# Designing a minibinder against a Ni,Fe-hydrogenase maturation factor

The surface our binder covers is made mostly of loops, where leucines, a tryptophan and a methionine offer nonpolar patches with charged residues nearby. It belongs to a Ni,Fe-hydrogenase maturation factor from Chloroflexota. All structures and binding changes here come from a computational model that scores predicted interfaces; none is measured.

Target: MDNASEGRVLVLGVGNLLLGDEGVGIHAVRELEGRALPPHVDVVDGGTPGLDLPDLISGYERVMIIDAVDAGAKPGTIFRFTPGDVTPKADAFPLSLHQVEILKVLELATCLGQALPPIVVYGIQPEDLSWRMNLSTALQERLPELVEAILEEL

Starting binder: SEEEEIEEIVEVAKEVMKEEHPDEYDDLEEVIEELRELSSDEFRRYLRLAVEYLKRRGGPKAAEKLRKLL

Here is the predicted structure of the unmutated complex.
């Protein structure tokens, strides 16, 4: 039952647009903003939210985070996981500095008693993290697939 | 002025990059010029992200120079 007044969903792009593929979450949000979306879906360019992340996601029924994820895979590989999947036991997702910050902020909020909505992460393996505002060819070619995967889950 | 303040930030960021990461200097300069094509608010927003990144990568000297701008 998809009532327009129920189940607010956040699609949050995170990353740094200035550092090549680190900006893929922002590029994905920009693509999604050009699409027809259900009225209960908010699409937000979160930049690098840091400690603001728990507040940004508060009040949503579920949250989809789009981010570059360094899992040691082939560039352009798309991942779908939850924060719980990136525990020490989930060694298929090696840590990147960006991912550690998000996980630590979410863990801190939970320890302080804040109830967090369910979160899924759509990640993509980066290739080029140099100073540039556009994506590497590898990620540019996969961006439509990433966007469609997100749209199918809305 | 706000415009003079922003240009000072740009110049210090370029100086820090040239001193500490010279092989990345031309790339940073190009990104900054692309940022100028955005709205003033977006330019300031992304410029601050660049400065924060440089502060985290830089040595004590770079962090000190950049801290005074923010």
């Amino acid at each position: 039952m998809d009532n327009a007044s129920e189940g607010r969903v956040l699609v949050l792009g995170v990353g740094n647009l200035l550092l090549g593929d680190e900006g893929v979450g922002i590029h994905a949000v920009r693509e999604l903003e050009g699409r027809a979306l259900p009225p209960h879906v908010d699409v937000v360019d979160g930049g690098t939210p840091g400690l603001d992340l728990p507040d940004l996601i508060s009040g949503y029924e579920r949250v989809m985070i789009i981010d570059a994820v360094d899992a040691g895979a082939k560039p352009g590989t798309i991942f779908r996981f939850t924060p719980g999947d990136v525990t020490p036991k989930a060694d298929a997702f090696p840590l990147s500095l960006h991912q550690v910050e998000i996980l630590k902020v979410l863990e801190l909020a939970t320890c302080l008693g804040q109830a967090l909505p369910p979160i899924v992460v759509y990640g993509i393996q980066p290739e080029d993290l140099s100073w540039r505002m556009n994506l590497s060819t590898a990620l540019q070619e996969r961006l439509p697939e990433l966007v469609e995967a997100i749209l199918e889950e809305l | 002025s706000e415009e003079e303040e922003i240009e000072e930030i740009v110049e210090v960021a370029k100086e820090v990059m040239k001193e500490e990461h010279p092989d990345e200097y031309d790339d940073l300069e190009e990104v900054i010029e692309e940022l100028r094509e955005l709205s003033s608010d977006e330019f300031r927003r992304y410029l601050r992200l660049a400065v924060e990144y440089l502060k985290r990568r830089g040595g004590p000297k770079a962090a000190e120079k950049l801290r005074k701008l923010l």

The binder has 70 residues and three helices, all of which contribute side chains around target Trp131. Helix 2 also covers target Leu18 and Met133, while helix 3 forms salt bridges to target Asp45 and Glu101. Every substitution is in the binder, and each mutant is compared with the baseline, the best design so far.

## Leu28 to Tyr, Leu35 to Tyr, Tyr53 to His

What happens with two new tyrosines on helix 2 and a histidine on helix 3?

Prediction: Computed binding goes down sharply, and no reliable pose emerges. The original residues cover target Trp131, Leu18, Met133 and Leu19. Added polarity may suit these greasy contacts poorly, but no single substitution can be blamed.

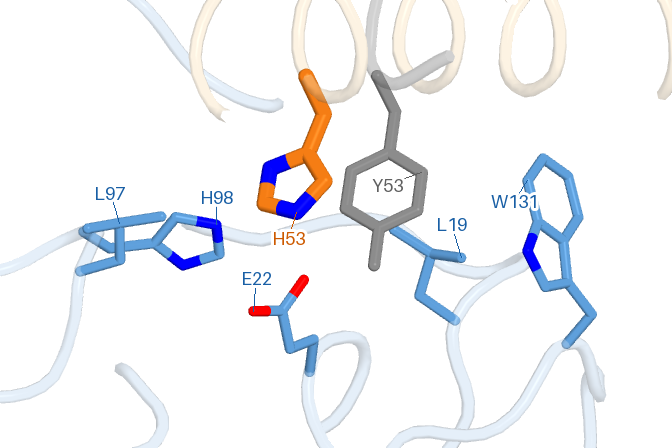
Tyr53 to His near target Leu19 and Trp131, with the old side chain gray, the new one orange and target residues blue. These views use one predicted model apiece and draw its polar contacts as dashes; the text goes by what most predictions agree on, which may be fewer bonds.

## Leu49 to Ile

Does moving a branch in this helix 3 side chain matter?

Prediction: Computed binding holds steady, so the baseline stays. Both isomers only graze target Asn16 and Thr48.

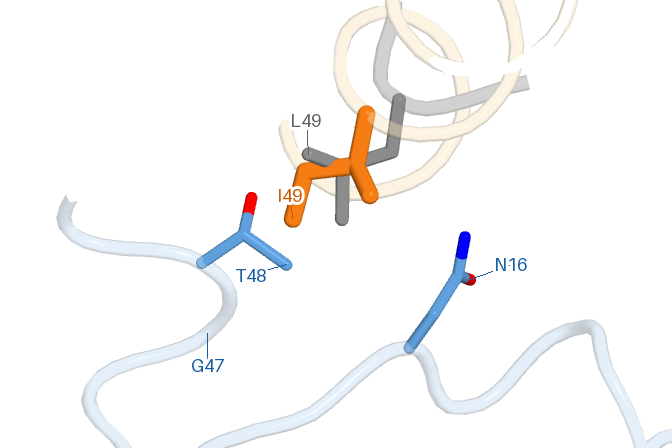
Leu49 to Ile beside target Asn16, Gly47 and Thr48.

## Glu24 to Tyr, Glu34 to Val, Leu35 to Asn

How does helix 2 take these substitutions?

Prediction: The calculation strongly disfavors the mutant and cannot place it confidently. Baseline Glu24 hydrogen-bonds to target Trp131, Glu34 brushes Met133, and Leu35 covers Leu18 and Met133. Losing the carboxylate or the leucine could be costly.

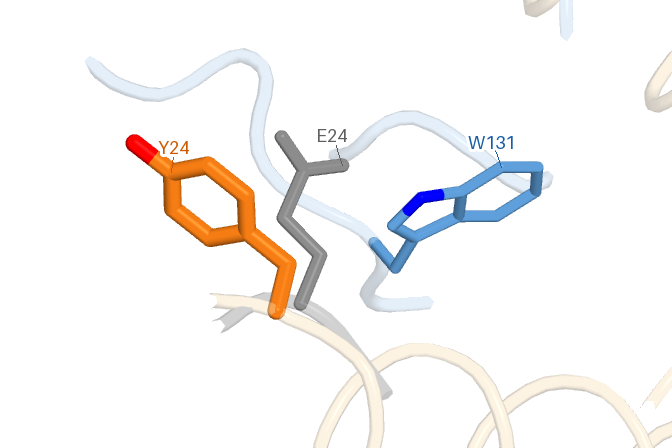
Glu24 to Tyr near target Trp131, overlaid on the baseline pose.

## Asp27 to Ile, Arg45 to His, Arg56 to Tyr

What if three charges on helices 2 and 3 are replaced?

Prediction: Binding is predicted to diminish greatly, with no dependable pose. Baseline Asp27 lies against target Trp131, and the arginines pair with target Asp45 and Glu101. Largely neutral histidine and tyrosine are unlikely to preserve those salt bridges.

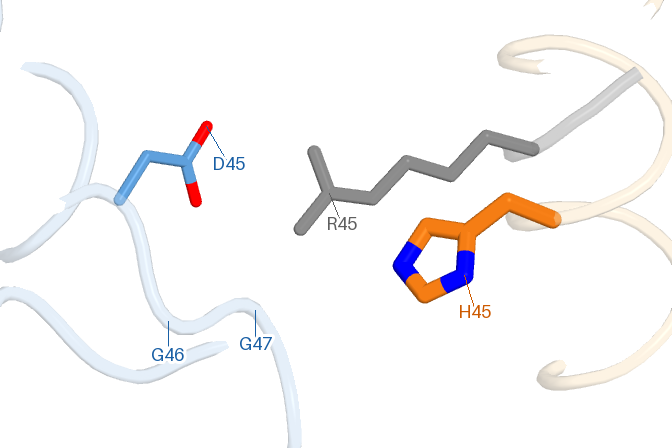
Arg45 to His near target Asp45, Gly46 and Gly47, overlaid on the baseline pose.

## Glu24 to Asp, Glu34 to Gln, Leu54 to Phe

How do related side chains fare on helices 2 and 3?

Prediction: Computed binding falls steeply, leaving the pose uncertain. Aspartate may be too short to replace Glu24 at target Trp131, and phenylalanine too bulky to replace Leu54 against the same ring. Glu34 has little contact to lose.

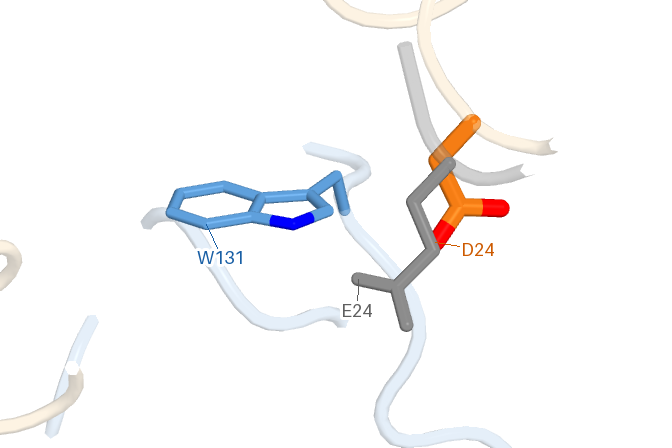
Glu24 to Asp near target Trp131, overlaid on the baseline pose.

## Met17 to Lys, Leu28 to Met, Leu54 to Ile

What follows from one substitution in each helix?

Prediction: The combination is predicted to impair binding severely and yields no trustworthy pose. All three original residues touch target Trp131, so adding a charge while reshaping two hydrophobic side chains may spoil its pocket.

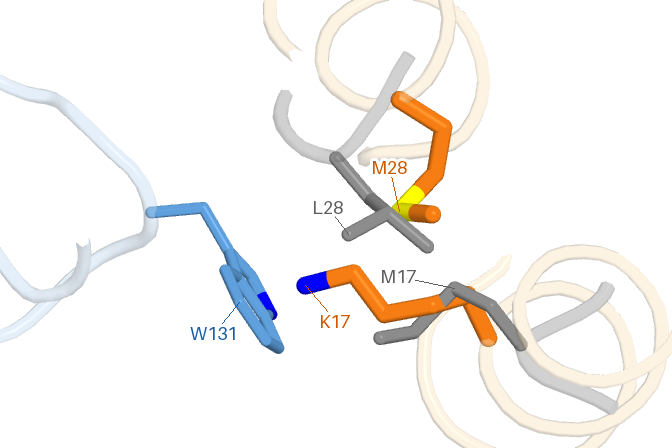
Met17 to Lys and Leu28 to Met around target Trp131, overlaid on the baseline pose.

## Ile6 to Phe, Met17 to Val, Tyr53 to Glu

What about two hydrophobic swaps on helix 1 and an acid on helix 3?

Prediction: Computed binding goes up, making this the new baseline. Position 6 stays off the target, Val17 lacks methionine's contact with target Trp131, and Glu53 still rests on Leu19 and Trp131.

Binder Glu42 gains a salt bridge to target Arg30, and binder Glu34 settles against Met133. Meanwhile, binder Tyr46 loses its hydrogen bond to Arg30, and binder Arg56 its bridge to Glu101. The source of the net gain is unclear.

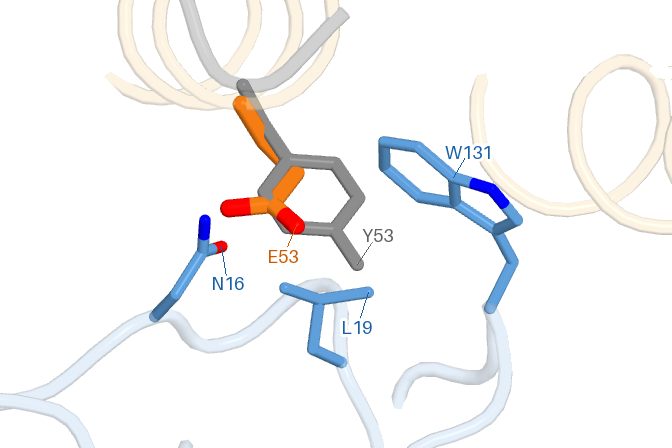
Tyr53 to Glu beside target Asn16, Leu19 and Trp131.

## Val31 to Ile, Glu42 to Ile, Arg45 to Leu

How does more hydrocarbon on helices 2 and 3 fare?

Prediction: The mutant is heavily disfavored by the calculation, and its placement is unreliable. Aliphatic side chains cannot form the salt bridges to target Arg30 and Asp45. Isoleucine also adds bulk where Val31 nestles among target Leu18, Trp131, Arg132 and Met133.

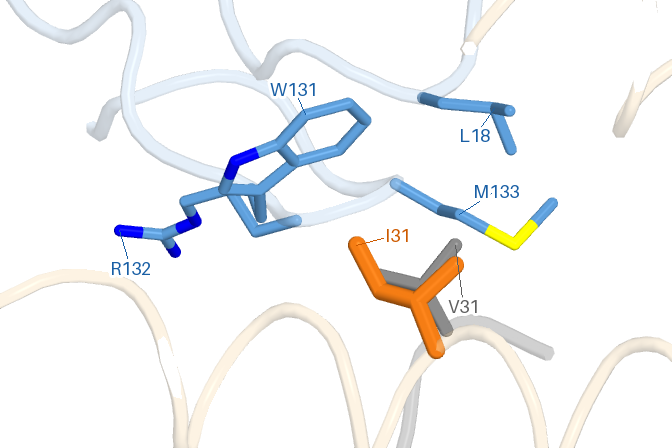
Val31 to Ile among target Leu18, Trp131, Arg132 and Met133.

## Leu28 to Phe

What does an aromatic ring do here on helix 2?

Prediction: It is predicted to boost binding, and Phe28 joins the baseline. Both residues contact target Trp131, but phenylalanine probably offers the indole a broader nonpolar face. The gain comes despite binder Glu34 loosening from target Met133.

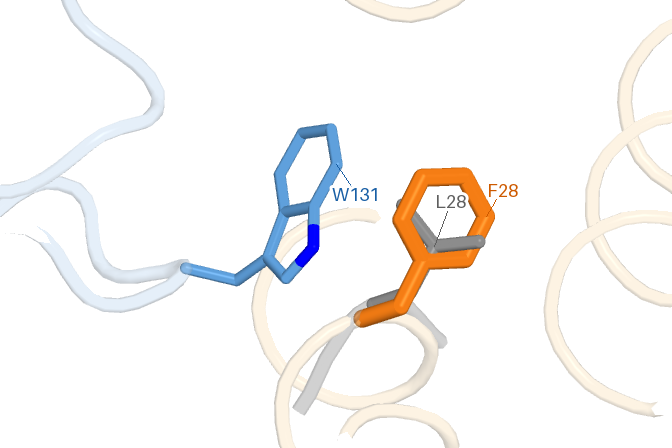
Leu28 to Phe against target Trp131.

## Glu34 to Gln, Ala50 to Asn, Glu53 to Asp

What comes of these polar replacements on helices 2 and 3?

Prediction: Computed binding drops a long way. Asn50 keeps alanine's contact with target Trp131, reaches Leu18 and hydrogen-bonds to Asn16, while position 34 still just brushes Met133. The shorter Asp53 leaves Trp131 and only skims Leu19, which may outweigh the new bond.

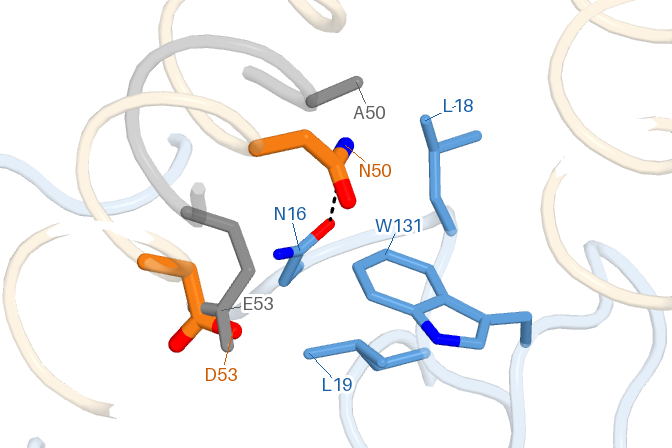
Ala50 to Asn and Glu53 to Asp near target Asn16, Leu18, Leu19 and Trp131.

## Leu35 to Ile, Tyr46 to Asp, Leu49 to Pro

How do these substitutions on helices 2 and 3 play out?

Prediction: Computed binding goes down, and the binder shifts. Ile35 keeps leucine's contacts and Pro49 meets target Thr48, though proline can strain a helix. Asp46 trades tyrosine's hydrogen bond to target Asp45 for bonds to Asn16 and Leu17. Binder Glu24 and Arg45 each lose a hydrogen bond, and new packing elsewhere apparently fails to compensate.

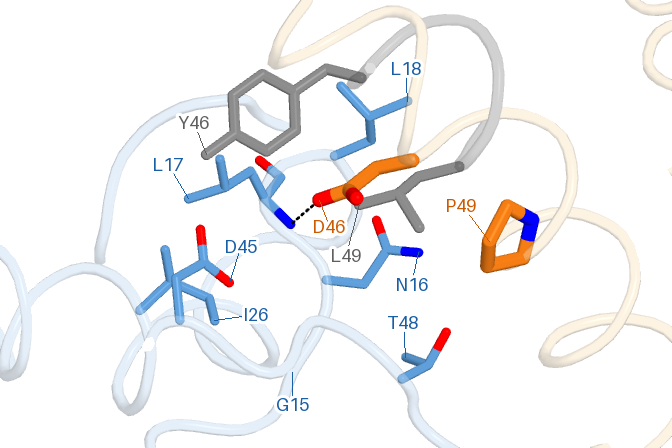
Tyr46 to Asp and Leu49 to Pro near target Asn16, Leu17, Leu18, Asp45 and Thr48.

## Asp27 to Gly, Phe43 to Gln, Leu49 to Ile

What if isoleucine returns to helix 3 with two companions?

Prediction: The calculation favors this mutant, which becomes the baseline. Gly27, like the aspartate, only grazes target Trp131, and position 43 stays clear of the target. Ile49 now fits against target Asn16 and Gly47, and binder Glu34 hydrogen-bonds to the Met133 backbone. Since Ile49 alone was neutral earlier, credit goes to the set.

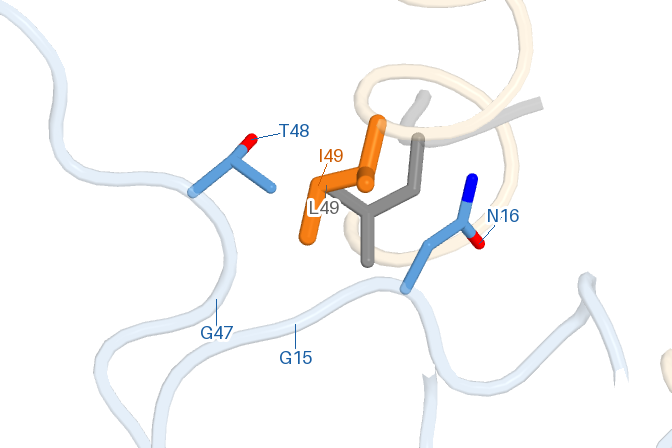
Leu49 to Ile beside target Gly15, Asn16, Gly47 and Thr48.

## Glu53 to Leu

What does leucine do at this helix 3 position?

Prediction: It is predicted to impair binding greatly. Leucine touches target Leu19 and Trp131 just as glutamate does, so the contacts do not explain the loss.

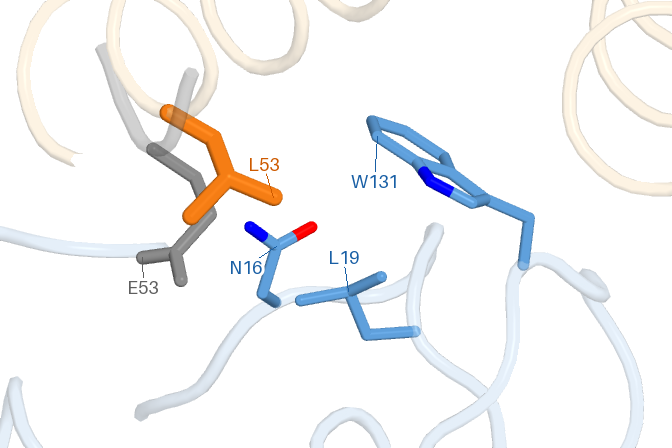
Glu53 to Leu beside target Asn16, Leu19 and Trp131.

## Glu24 to Lys, Val31 to Met, Ala50 to Glu

What if helix 2 loses an acid and gains methionine, while helix 3 gains an acid?

Prediction: Computed binding barely moves, and the baseline stands. Lys24 loses the hydrogen bond to target Trp131, but Glu50 bonds to both Trp131 and Asn16, perhaps compensating. Met31 keeps valine's partners except target Met133, and neighboring contacts are both gained and lost.

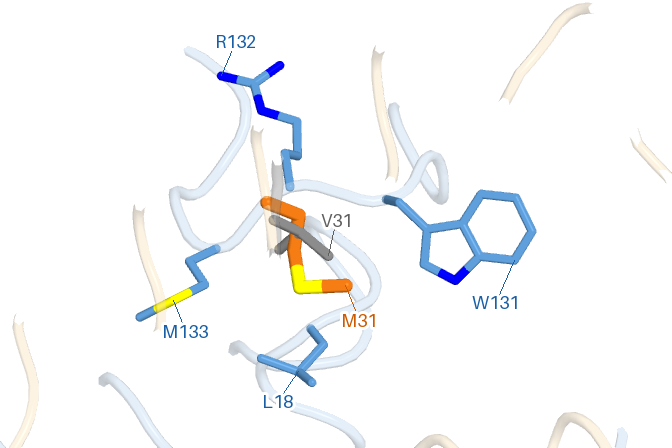
Val31 to Met among target Leu18, Trp131, Arg132 and Met133.

## Glu53 to Tyr, Lys55 to Ile, Arg56 to Lys

How does helix 3 respond to these neighboring substitutions?

Prediction: Binding is predicted to improve, and all three enter the baseline. Tyr53 takes over glutamate's contacts with target Leu19 and Trp131, while position 55 remains off the interface. Lys56 forms a salt bridge with target Glu101, which the arginine was scarcely reaching. Ring and bridge may both contribute.

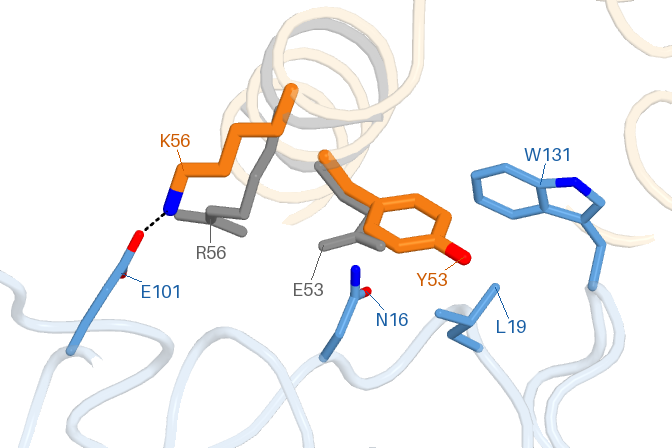
Glu53 to Tyr and Arg56 to Lys near target Leu19, Glu101 and Trp131.

## Ile49 to Met

Does an unbranched side chain change things here on helix 3?

Prediction: Computed binding is essentially unchanged, so Ile49 stays. Methionine keeps the contact with target Gly47 but not Asn16, suggesting a tolerant position.

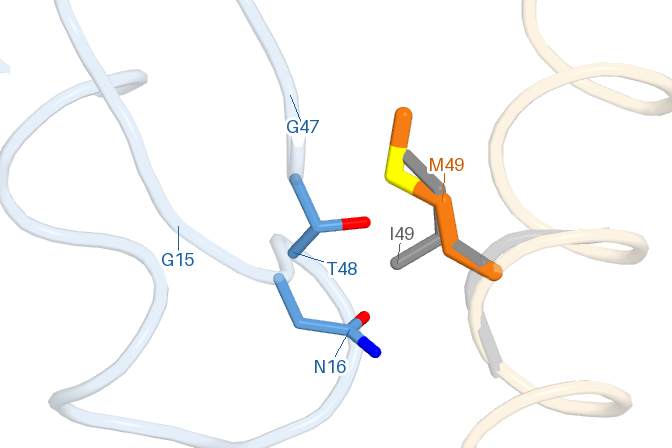
Ile49 to Met beside target Asn16, Gly47 and Thr48.

## Tyr53 to Val

What happens with a small, branched residue here on helix 3?

Prediction: Valine is disfavored by the calculation. It still touches target Leu19 and Trp131, but binder Glu34 loses its hydrogen bond to Met133 and binder Ile49 its contact with Asn16. Taken with the leucine result, this suggests position 53 prefers a long side chain with a polar tip.

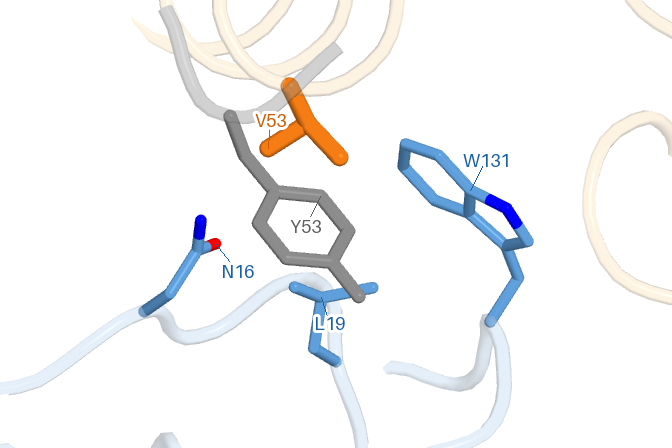
Tyr53 to Val beside target Asn16, Leu19 and Trp131.

## What this target wants

The best design is the baseline carrying Tyr53, Ile55 and Lys56. It also keeps Phe6, Val17, Gly27, Phe28, Gln43 and Ile49. Its modelled interface is confident, and its predicted binding far exceeds that of the start.

Final binder: SEEEEFEEIVEVAKEVVKEEHPDEYDGFEEVIEELRELSSDEQRRYLRIAVEYLIKRGGPKAAEKLRKLL

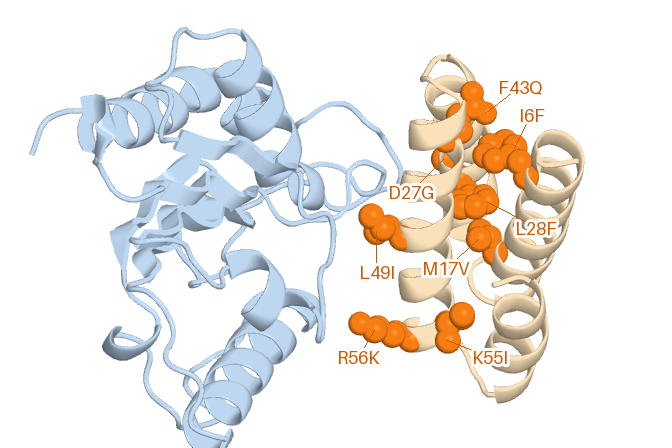
The final complex, with the target pale blue, the binder pale orange and side chains that differ from the start as orange spheres.

The predictions favor enclosing target Trp131 with binder Phe28, Val31, Ala50, Tyr53 and Leu54, while Glu24 supplies a hydrogen bond. The ring at 28 is the one gain traced to a single substitution. Nonpolar binder Leu35, Leu38 and Tyr46 cover the target's Leu17, Leu18 and Met133 between them, and position 49 accepts leucine, isoleucine or methionine.

Around this core, the predictions favor complementary charges: binder Glu42 with target Arg30, binder Arg45 with target Asp45, and binder Lys56 with target Glu101. Hydrogen bonds run from binder Glu34 to the target's Met133 backbone and from binder Tyr46 to target Asp45.

They most clearly disfavor leucine or valine at 53. On weaker evidence from combined substitutions, they also argue against stripping the salt bridges, making position 35 polar, replacing Leu54 or putting proline in helix 3.